# Mutating a minibinder against a FecR domain protein

The target is a FecR domain-containing protein from Bacteroidales, possibly just one domain of it. Its binding site consists largely of beta strands, with neighboring loops and helical segments.

Target sequence: MQTEQTPIALQTITVPAGQRINITLADGTNVWLNARTTIQYPITFNEKERLVKLDGEAYFDVTKDKSKPFIVQTNNYNVEVLGTKFDVDSYSETEIFETTLMEGSVKISSLTDANESLMLTPHNKAYLHDGKLRVKPVDDYTPYRWREGLICFKNETFASIMKDFEKYYGINIYITNKQVQKYLYTGKFRQTDGVDYALRVLQKDIKFAYERDDDNHIIYIK

Starting binder, 63 residues: MERLALPIDVKVEREEEEVVDRDGYRYRYIVYRIYLYFRIGGKIVKQEVRVYIPIPRSLREKR

Predicted starting complex, target first:
């Protein structure tokens, strides 16, 4: 019987606002990390499982290994695969948890309710609705072009676009202009060009003003 | 027991990369390929990290 274990050597990566990072894990798994995401993982995986911890959004292209499951641990859910292409979106600042499956299969298990789990099949998204996991088909993959460094909108409301800017740039946006909230916009921005650039481009098509409170990381849409 | 790993060596390569999207627009980046070397159990383990640094665009630029 072994009585001592070598400490697991861990690495932690945190992505700055407005940026993306790509990493290759010890098993050859490739991971894209979106803005303001933290991932923690062992430098080498143990013999039983490939466990990573995530706060944020990441896209995983997992090396197939049926003998050693790959587990993405978030605040409230585990996402388990054997060799799969999928996205996990779970920022601890929000109540959002989403998993979108491109290829393979995914098992999602609650860390807080042992009876809550589901198997996800390709071209479906698991998401939270009223604290419970639901499933819907995915027919628009434009949101995953953040891996190209792009923030893409296809017929999205102004209000929803502001939520995405909050996510990417780590800011709070308050919309006091009721006239613009439901305006539909299609376009794309390079994530790294910054929120001021994006807002000024939107101003060419949408009538609004904005004011920054940089000390508090706030933008008011007026 | 868990502990944060420290690399024993780091190698950095700098490249420029151009991404041309499906509409023909060009996006230019400086890409740092960061190679981290760790000693784990007497073996050297290499990790690659890619960091994309934007080449800025003017606010007047239309694409």
């Amino acid at each position: 019987m072994q009585t001592e274990q070598t400490p697991i050597a861990l690495q932690t990566i945190t992505v700055p606002a407005g940026q993306r990072i790509n990493i290759t894990l010890a098993d050859g798994t490739n991971v894209w990390l979106n803005a303001r995401t933290t991932i923690q993982y062992p430098i080498t995986f143990n013999e039983k499982e490939r466990l990573v911890k995530l706060d944020g959004e990441a896209y995983f292209d997992v090396t197939k290994d049926k003998s050693k499951p790959f587990i993405v641990q978030t605040n409230n859910y585990n996402v388990e695969v054997l060799g799969t292409k999928f996205d996990v979106d779970s920022y601890s600042e929000t109540e959002i948890f989403e998993t979108t499956l491109m290829e393979g299969s995914v098992k999602i298990s609650s860390l807080t309710d042992a009876n809550e789990s589901l198997m996800l099949t390709p071209h479906n998204k698991a998401y939270l609705h009223d604290g419970k996991l639901r499933v819907k088909p995915v027919d628009d993959y434009t949101p995953y072009r953040w891996r190209e460094g792009l923030i893409c909108f296809k017929n999205e409301t102004f209000a929803s676009i502001m939520k995405d800017f909050e996510k990417y740039y780590g800011i709070n946006i308050y919309i006091t202009n009721k006239q613009v909230q439901k305006y539909l916009y299609t376009g794309k921005f390079r994530q790294t060009d910054g929120v001021d650039y994006a807002l000024r481009v939107l101003q060419k098509d949408i009538k609004f003003a904005y004011e920054r409170d940089d000390d508090n990381h706030i933008i008011y849409i007026k | 027991m868990e502990r944060l790993a420290l690399p024993i060596d780091v190698k950095v390569e700098r490249e420029e990369e151009e991404v041309v999207d499906r509409d023909g627009y060009r996006y230019r980046y400086i890409v740092y390929r960061i190679y981290l070397y760790f000693r784990i159990g007497g073996k050297i383990v290499k990790q690659e990290v890619r960091v994309y640094i934007p080449i800025p665009r003017s606010l007047r630029e239309k694409r």

Initially, the binder's first strand pairs with the target backbone at Ile8 and Leu10, its fourth strand pairs at target Asn22 and Thr24, and its third rests against target Arg190. All structures and binding effects here are computed, not measured. Each variant is compared with its parent, the best design so far.

## Arg3Val and Arg57Lys

Binder Arg3 lies against target Pro7 in the first strand pairing, while binder loop residue Arg57 touches target Asp193, near the like-charged Arg190. What happens when both are replaced?

Prediction: The pair is neutral. Val3 keeps the packing and backbone hydrogen bonds, which apparently do not require arginine. Lys57 makes no lasting contact.

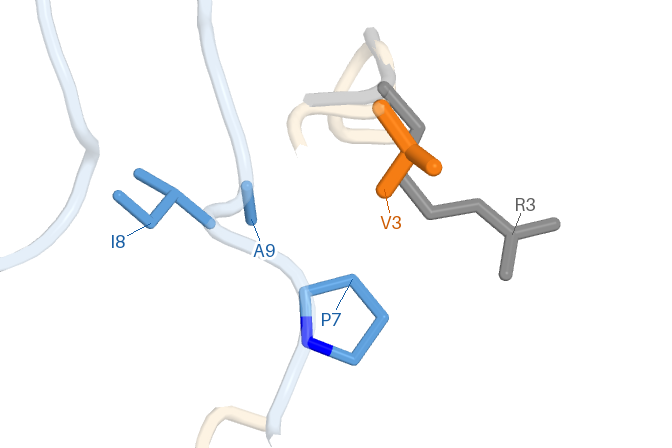
Arg3Val beside target Pro7, Ile8 and Ala9, with the old side chain gray, the new one orange and target residues blue. In every panel, a dashed line is a polar contact in that particular model; the text counts only contacts that most of the models share.

## Glu2Ser

Binder Glu2, in the first strand, touches target Leu10. How does a small, uncharged serine compare?

Prediction: Binding is expected to stay about the same. Ser2 touches target Ile8 as well as Leu10, and the charge seems dispensable.

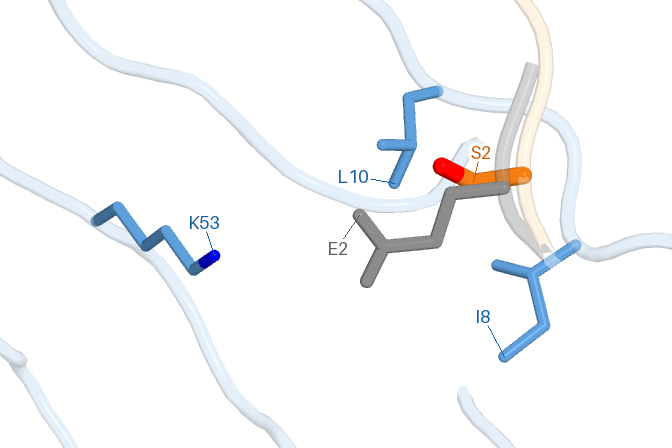
Glu2Ser with target Ile8, Leu10 and Lys53.

## Arg3Met and Leu59Met

Binder Arg3 rests on target Pro7, whereas binder Leu59 sits in a loop without a regular partner. What does methionine at both positions do?

Prediction: The combination is neutral. Met3 preserves the packing and strand pairing, as valine does, and Met59 stays off the interface.

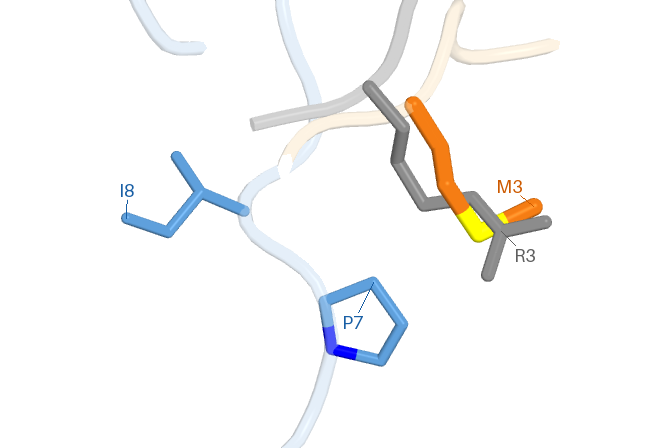
Arg3Met near target Pro7 and Ile8.

## Met1Gly

The binder's terminal Met1 contacts target Pro7 and forms a backbone hydrogen bond with target Ile8. Does removing its side chain matter?

Prediction: Little change is expected. Gly1 loses the packing but retains the hydrogen bond, suggesting that the side chain contributes little.

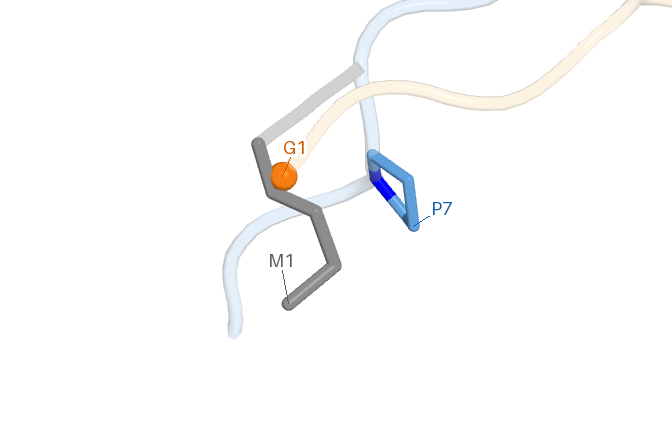
Met1Gly next to target Pro7.

## Leu4Ser

Binder Leu4, in the first strand, only grazes target Leu10. What follows from making it polar?

Prediction: The effect is neutral. Ser4 is similarly peripheral, so there is probably little packing to lose. Elsewhere, binder Arg22 settles against target Arg145.

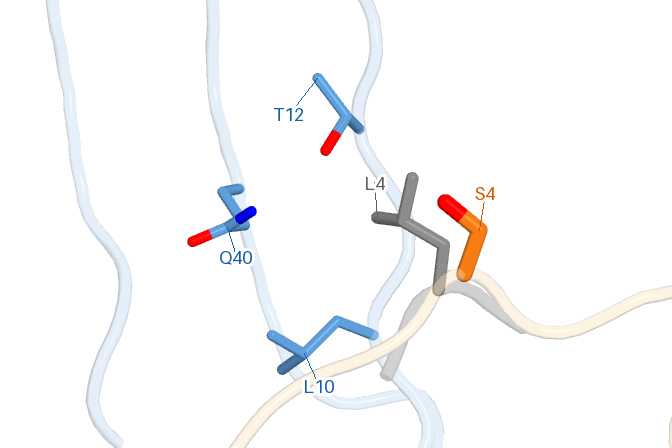
Leu4Ser with target Leu10, Thr12 and Gln40.

## Ser58Gln

Binder Ser58 occupies a loop and has no persistent target contact. Does a longer polar side chain alter binding?

Prediction: This variant is expected to match its parent. Gln58 finds no partner either, although binder Arg22 again meets target Arg145.

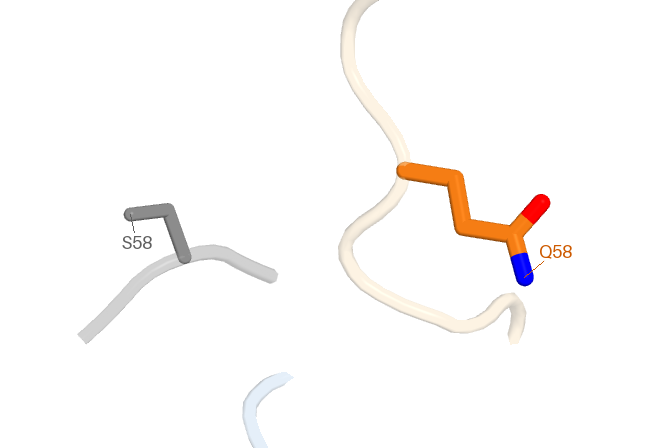
Ser58Gln, with the old binder overlaid on the new pose and no target residue close enough to draw.

## Lys62Asp

Near the binder's C terminus, Lys62 also lacks a stable contact. What does reversing its charge do?

Prediction: The reversal is neutral, plausibly because Asp62 remains outside the interface. The contact between binder Arg22 and target Arg145 recurs.

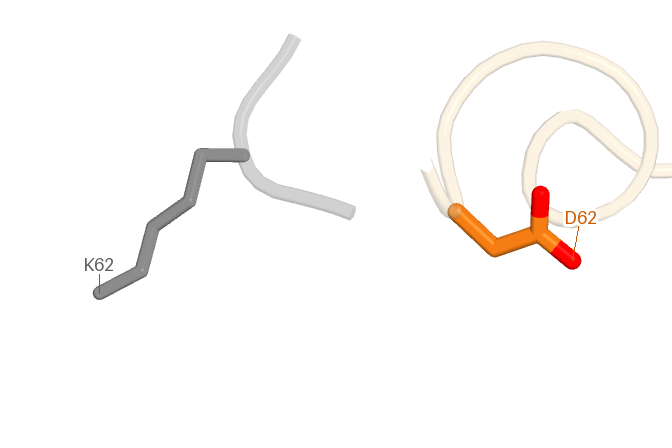
Lys62Asp, with the old binder superimposed on the new pose and no target residue within drawing range.

## Arg50Leu

In the fourth strand, binder Arg50 engages target Asn22 through backbone pairing, packing and a further hydrogen bond. How does leucine fare?

Prediction: It is expected to bind about equally well. Leu50 keeps the pairing and packing, so the lost hydrogen bond seems unimportant. Binder Arg22 touches target Arg145 here too.

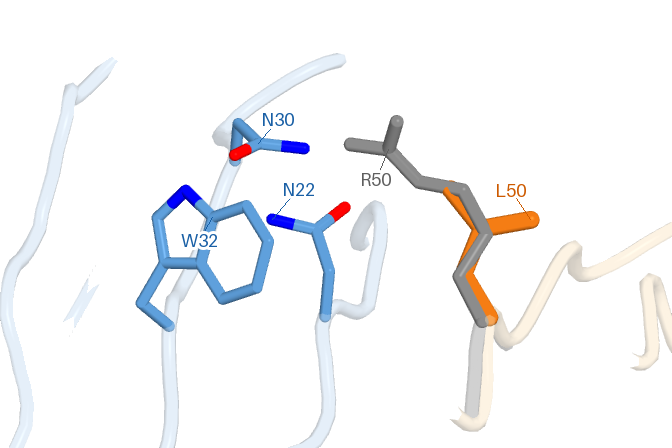
Arg50Leu among target Asn22, Asn30 and Trp32.

## Val51Met

Binder Val51, on the same strand, leans on target Ile21. What is the effect of a longer hydrophobic side chain?

Prediction: The mutation is neutral. Met51 reaches only Ile21, so its length apparently adds little. Binder Arg22 once more contacts target Arg145.

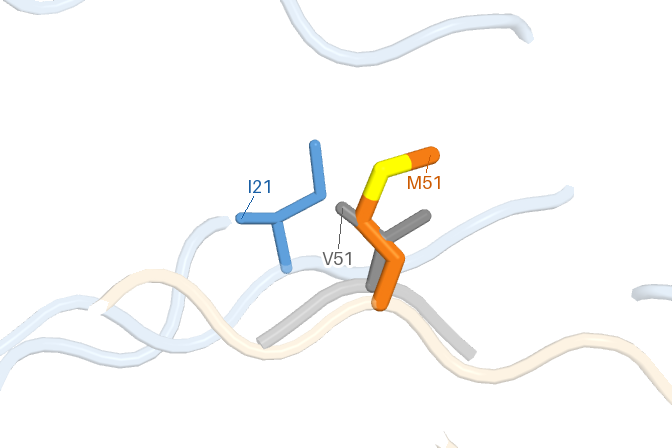
Val51Met against target Ile21.

## Tyr27Arg

Binder Tyr27, in the third strand, lies against target Leu150 and Arg190. What happens with arginine here?

Prediction: The mutation is predicted to be deleterious, and the starting design remains the parent. Arg27 still touches Leu150 but approaches target Lys188, making charge repulsion a likely cause. Binder Asp21 loses its salt bridge to that lysine, and binder Tyr29 leaves target Arg190.

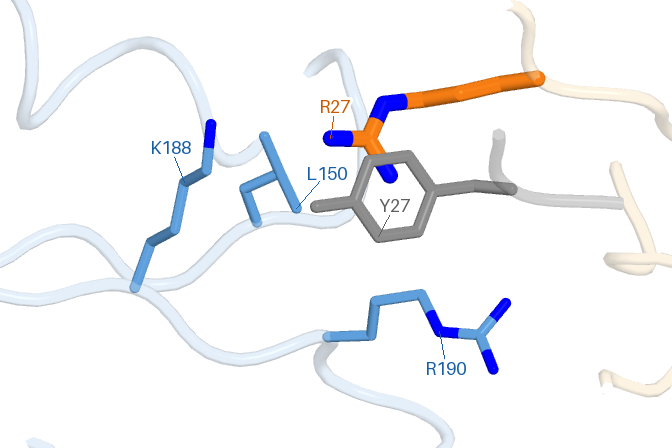
Tyr27Arg with target Leu150, Lys188 and Arg190.

## Tyr29Trp and Arg50Asn

Binder Tyr29, in the third strand, contacts target Arg190, while binder Arg50 engages target Asn22. How do a larger ring and a shorter polar residue fare together?

Prediction: This variant is expected to be a stronger binder and becomes the parent. Trp29 fits against target Arg20, Gly149 and Thr192, while Asn50 keeps only its backbone pairing. Binder Asp21 switches its salt bridge from target Lys188 to Arg190, and binder Tyr25 also meets Arg190. Binder Glu48 loses its backbone bond to target Thr24. The indole's broader packing may explain the gain, but neither mutation is tested alone.

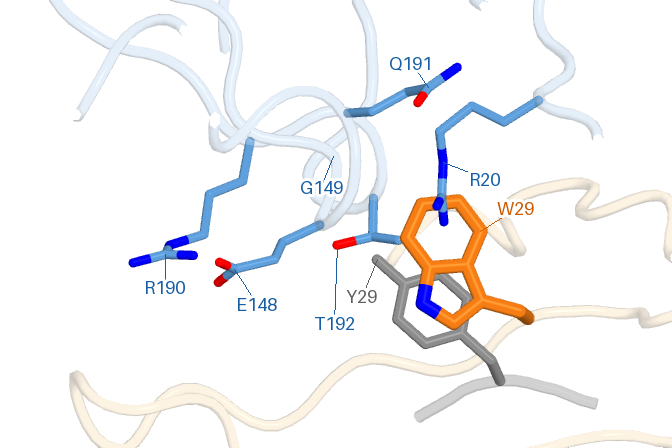
Tyr29Trp amid target Arg20, Glu148, Gly149, Arg190, Gln191 and Thr192.

## Glu2Ser with Trp29 and Asn50 in place

Binder Glu2 still touches target Leu10. Does serine behave differently in this parent?

Prediction: It is again neutral. Ser2 contacts target Ile8 and Leu10 as before, and is not retained.

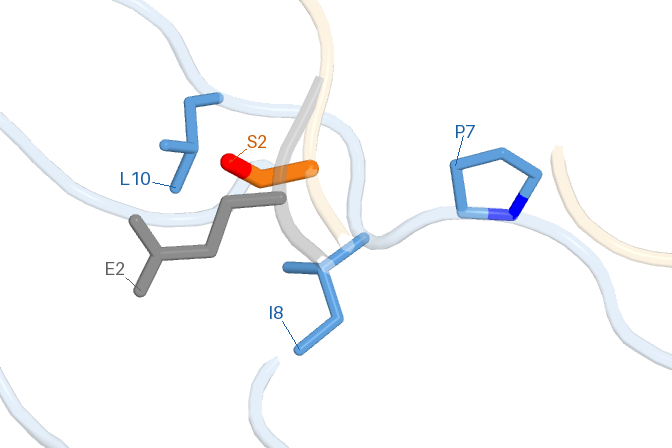
Glu2Ser alongside target Pro7, Ile8 and Leu10.

## Val49Leu and Ile55Leu

Binder Val49, in the fourth strand, sits against target Ile13 and Ile23, and binder loop residue Ile55 brushes target Thr192. What does leucine at both positions do?

Prediction: A weaker binder is expected, so the parent stays. Leu49 keeps the same partners, and Leu55 forms a backbone hydrogen bond to target Arg190. Some starting contacts return, including binder Glu48's bond to target Thr24. However, binder Asp21 and Tyr25 leave target Arg190, and binder Tyr52 loses its backbone pairing with target Arg20. This rearrangement may account for the cost, which cannot be assigned to either mutation.

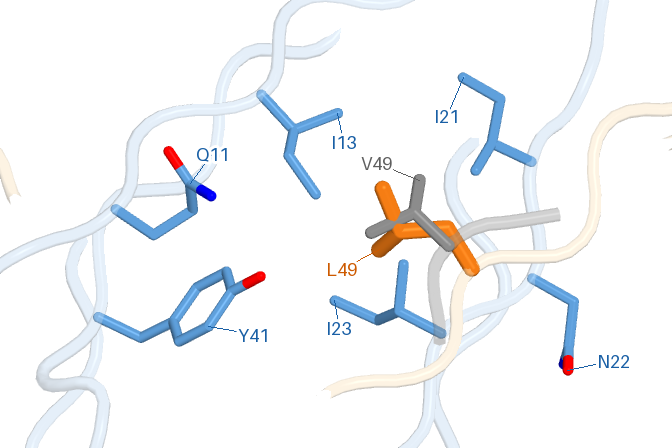
Val49Leu with target Gln11, Ile13, Ile21, Asn22, Ile23 and Tyr41.

## Arg3Tyr

Binder Arg3 touches target Pro7 and pairs with the backbone of target Ile8 and Leu10. How does an aromatic residue compare?

Prediction: Tyrosine is predicted to be beneficial and is carried forward. Tyr3 keeps the pairing and spreads across target Pro7, Ile8 and Ala9. Binder Leu4 now rests on target Leu10, although binder Ala5 leaves target Ala9 and Ile43. A flat ring probably covers this nonpolar stretch better than arginine, valine or methionine.

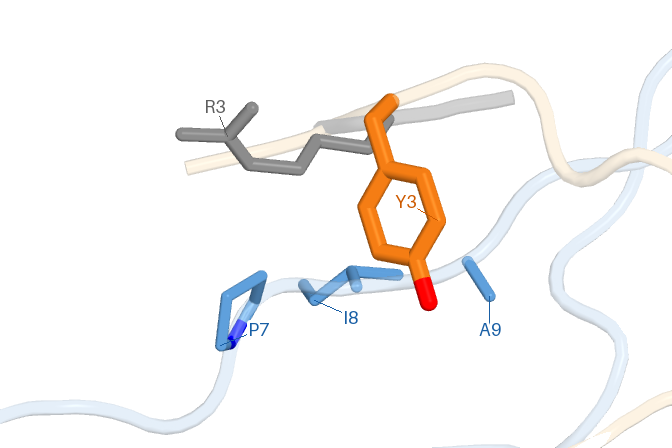
Arg3Tyr beside target Pro7, Ile8 and Ala9.

## Tyr27Gln

In the current parent, binder Tyr27 rests on target Thr192. What happens when an amide replaces the ring?

Prediction: The mutation is beneficial, and this variant becomes the parent. Gln27 touches target Arg190 and Thr192, and hydrogen-bonds to Thr192 and the backbone of target Glu148. A salt bridge between binder Asp21 and target Arg145 is lost. Glutamine likely satisfies these polar groups without bringing arginine's positive charge into a basic region.

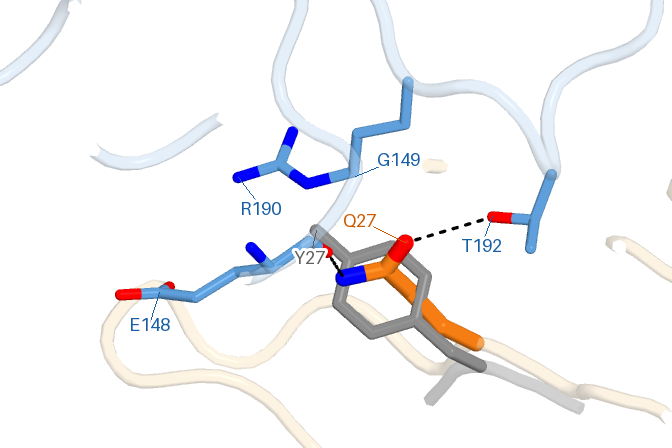
Tyr27Gln among target Glu148, Gly149, Arg190 and Thr192.

## Arg57Asn

Binder loop residue Arg57 now shares a backbone hydrogen bond with target Thr192. Does a shorter, uncharged side chain matter?

Prediction: The change is neutral and is not kept. Asn57 preserves the bond, which presumably depends little on the side chain. Elsewhere, binder Gln47 gains a hydrogen bond to the backbone of target Thr24.

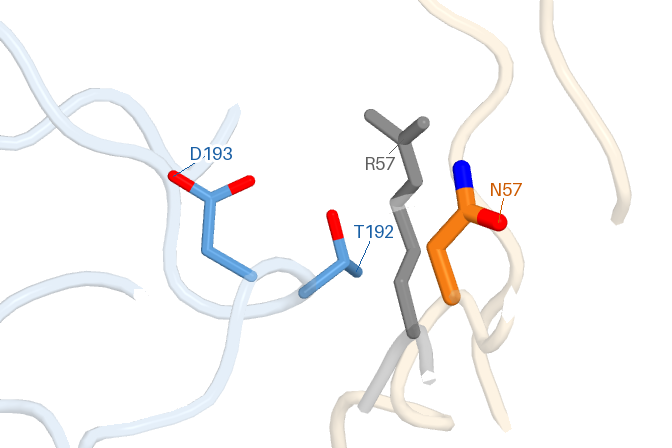
Arg57Asn near target Thr192 and Asp193.

## The final design

The best design combines Arg3Tyr, Tyr27Gln, Tyr29Trp and Arg50Asn. It is expected to be a far stronger binder than the starting design, and its interface is modelled with confidence.

Final sequence: MEYLALPIDVKVEREEEEVVDRDGYRQRWIVYRIYLYFRIGGKIVKQEVNVYIPIPRSLREKR

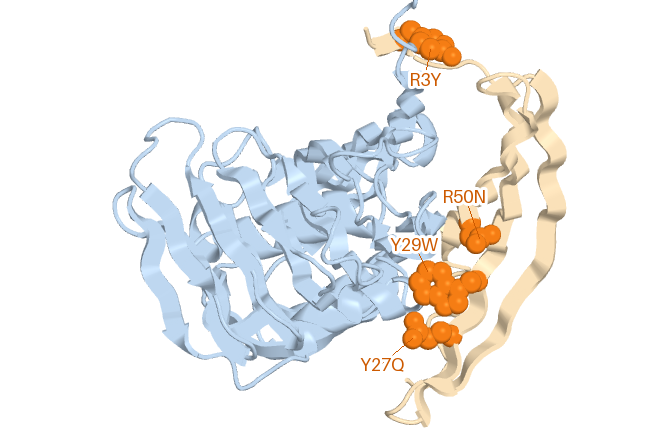
The final complex, with the target pale blue, the binder pale orange and mutated side chains as orange spheres.

## What this target wants

The predictions favor backbone pairing along target Ile8 to Leu10 and Arg20 to Asn22, supported by nonpolar packing. Binder Val49 and Val51 cover target Ile13, Ile21 and Ile23, binder Phe38 and Val45 meet target Ile43, and binder Tyr52 lies against target Arg20 and Trp32.

On that framework, they favor an aromatic ring at binder position 3 and an uncharged hydrogen-bonding side chain at 27. Tryptophan at 29 packs broadly, though its predicted benefit is seen only together with Asn50. Binder Asp21 and Asp23 complement the basic patch formed by target Arg145 and Arg190.

The substitutions tried at binder positions 1, 2, 4, 51, 57, 58, 59 and 62 make little predicted difference. The predictions argue against a positive charge at 27, and against introducing leucines at 49 and 55 together.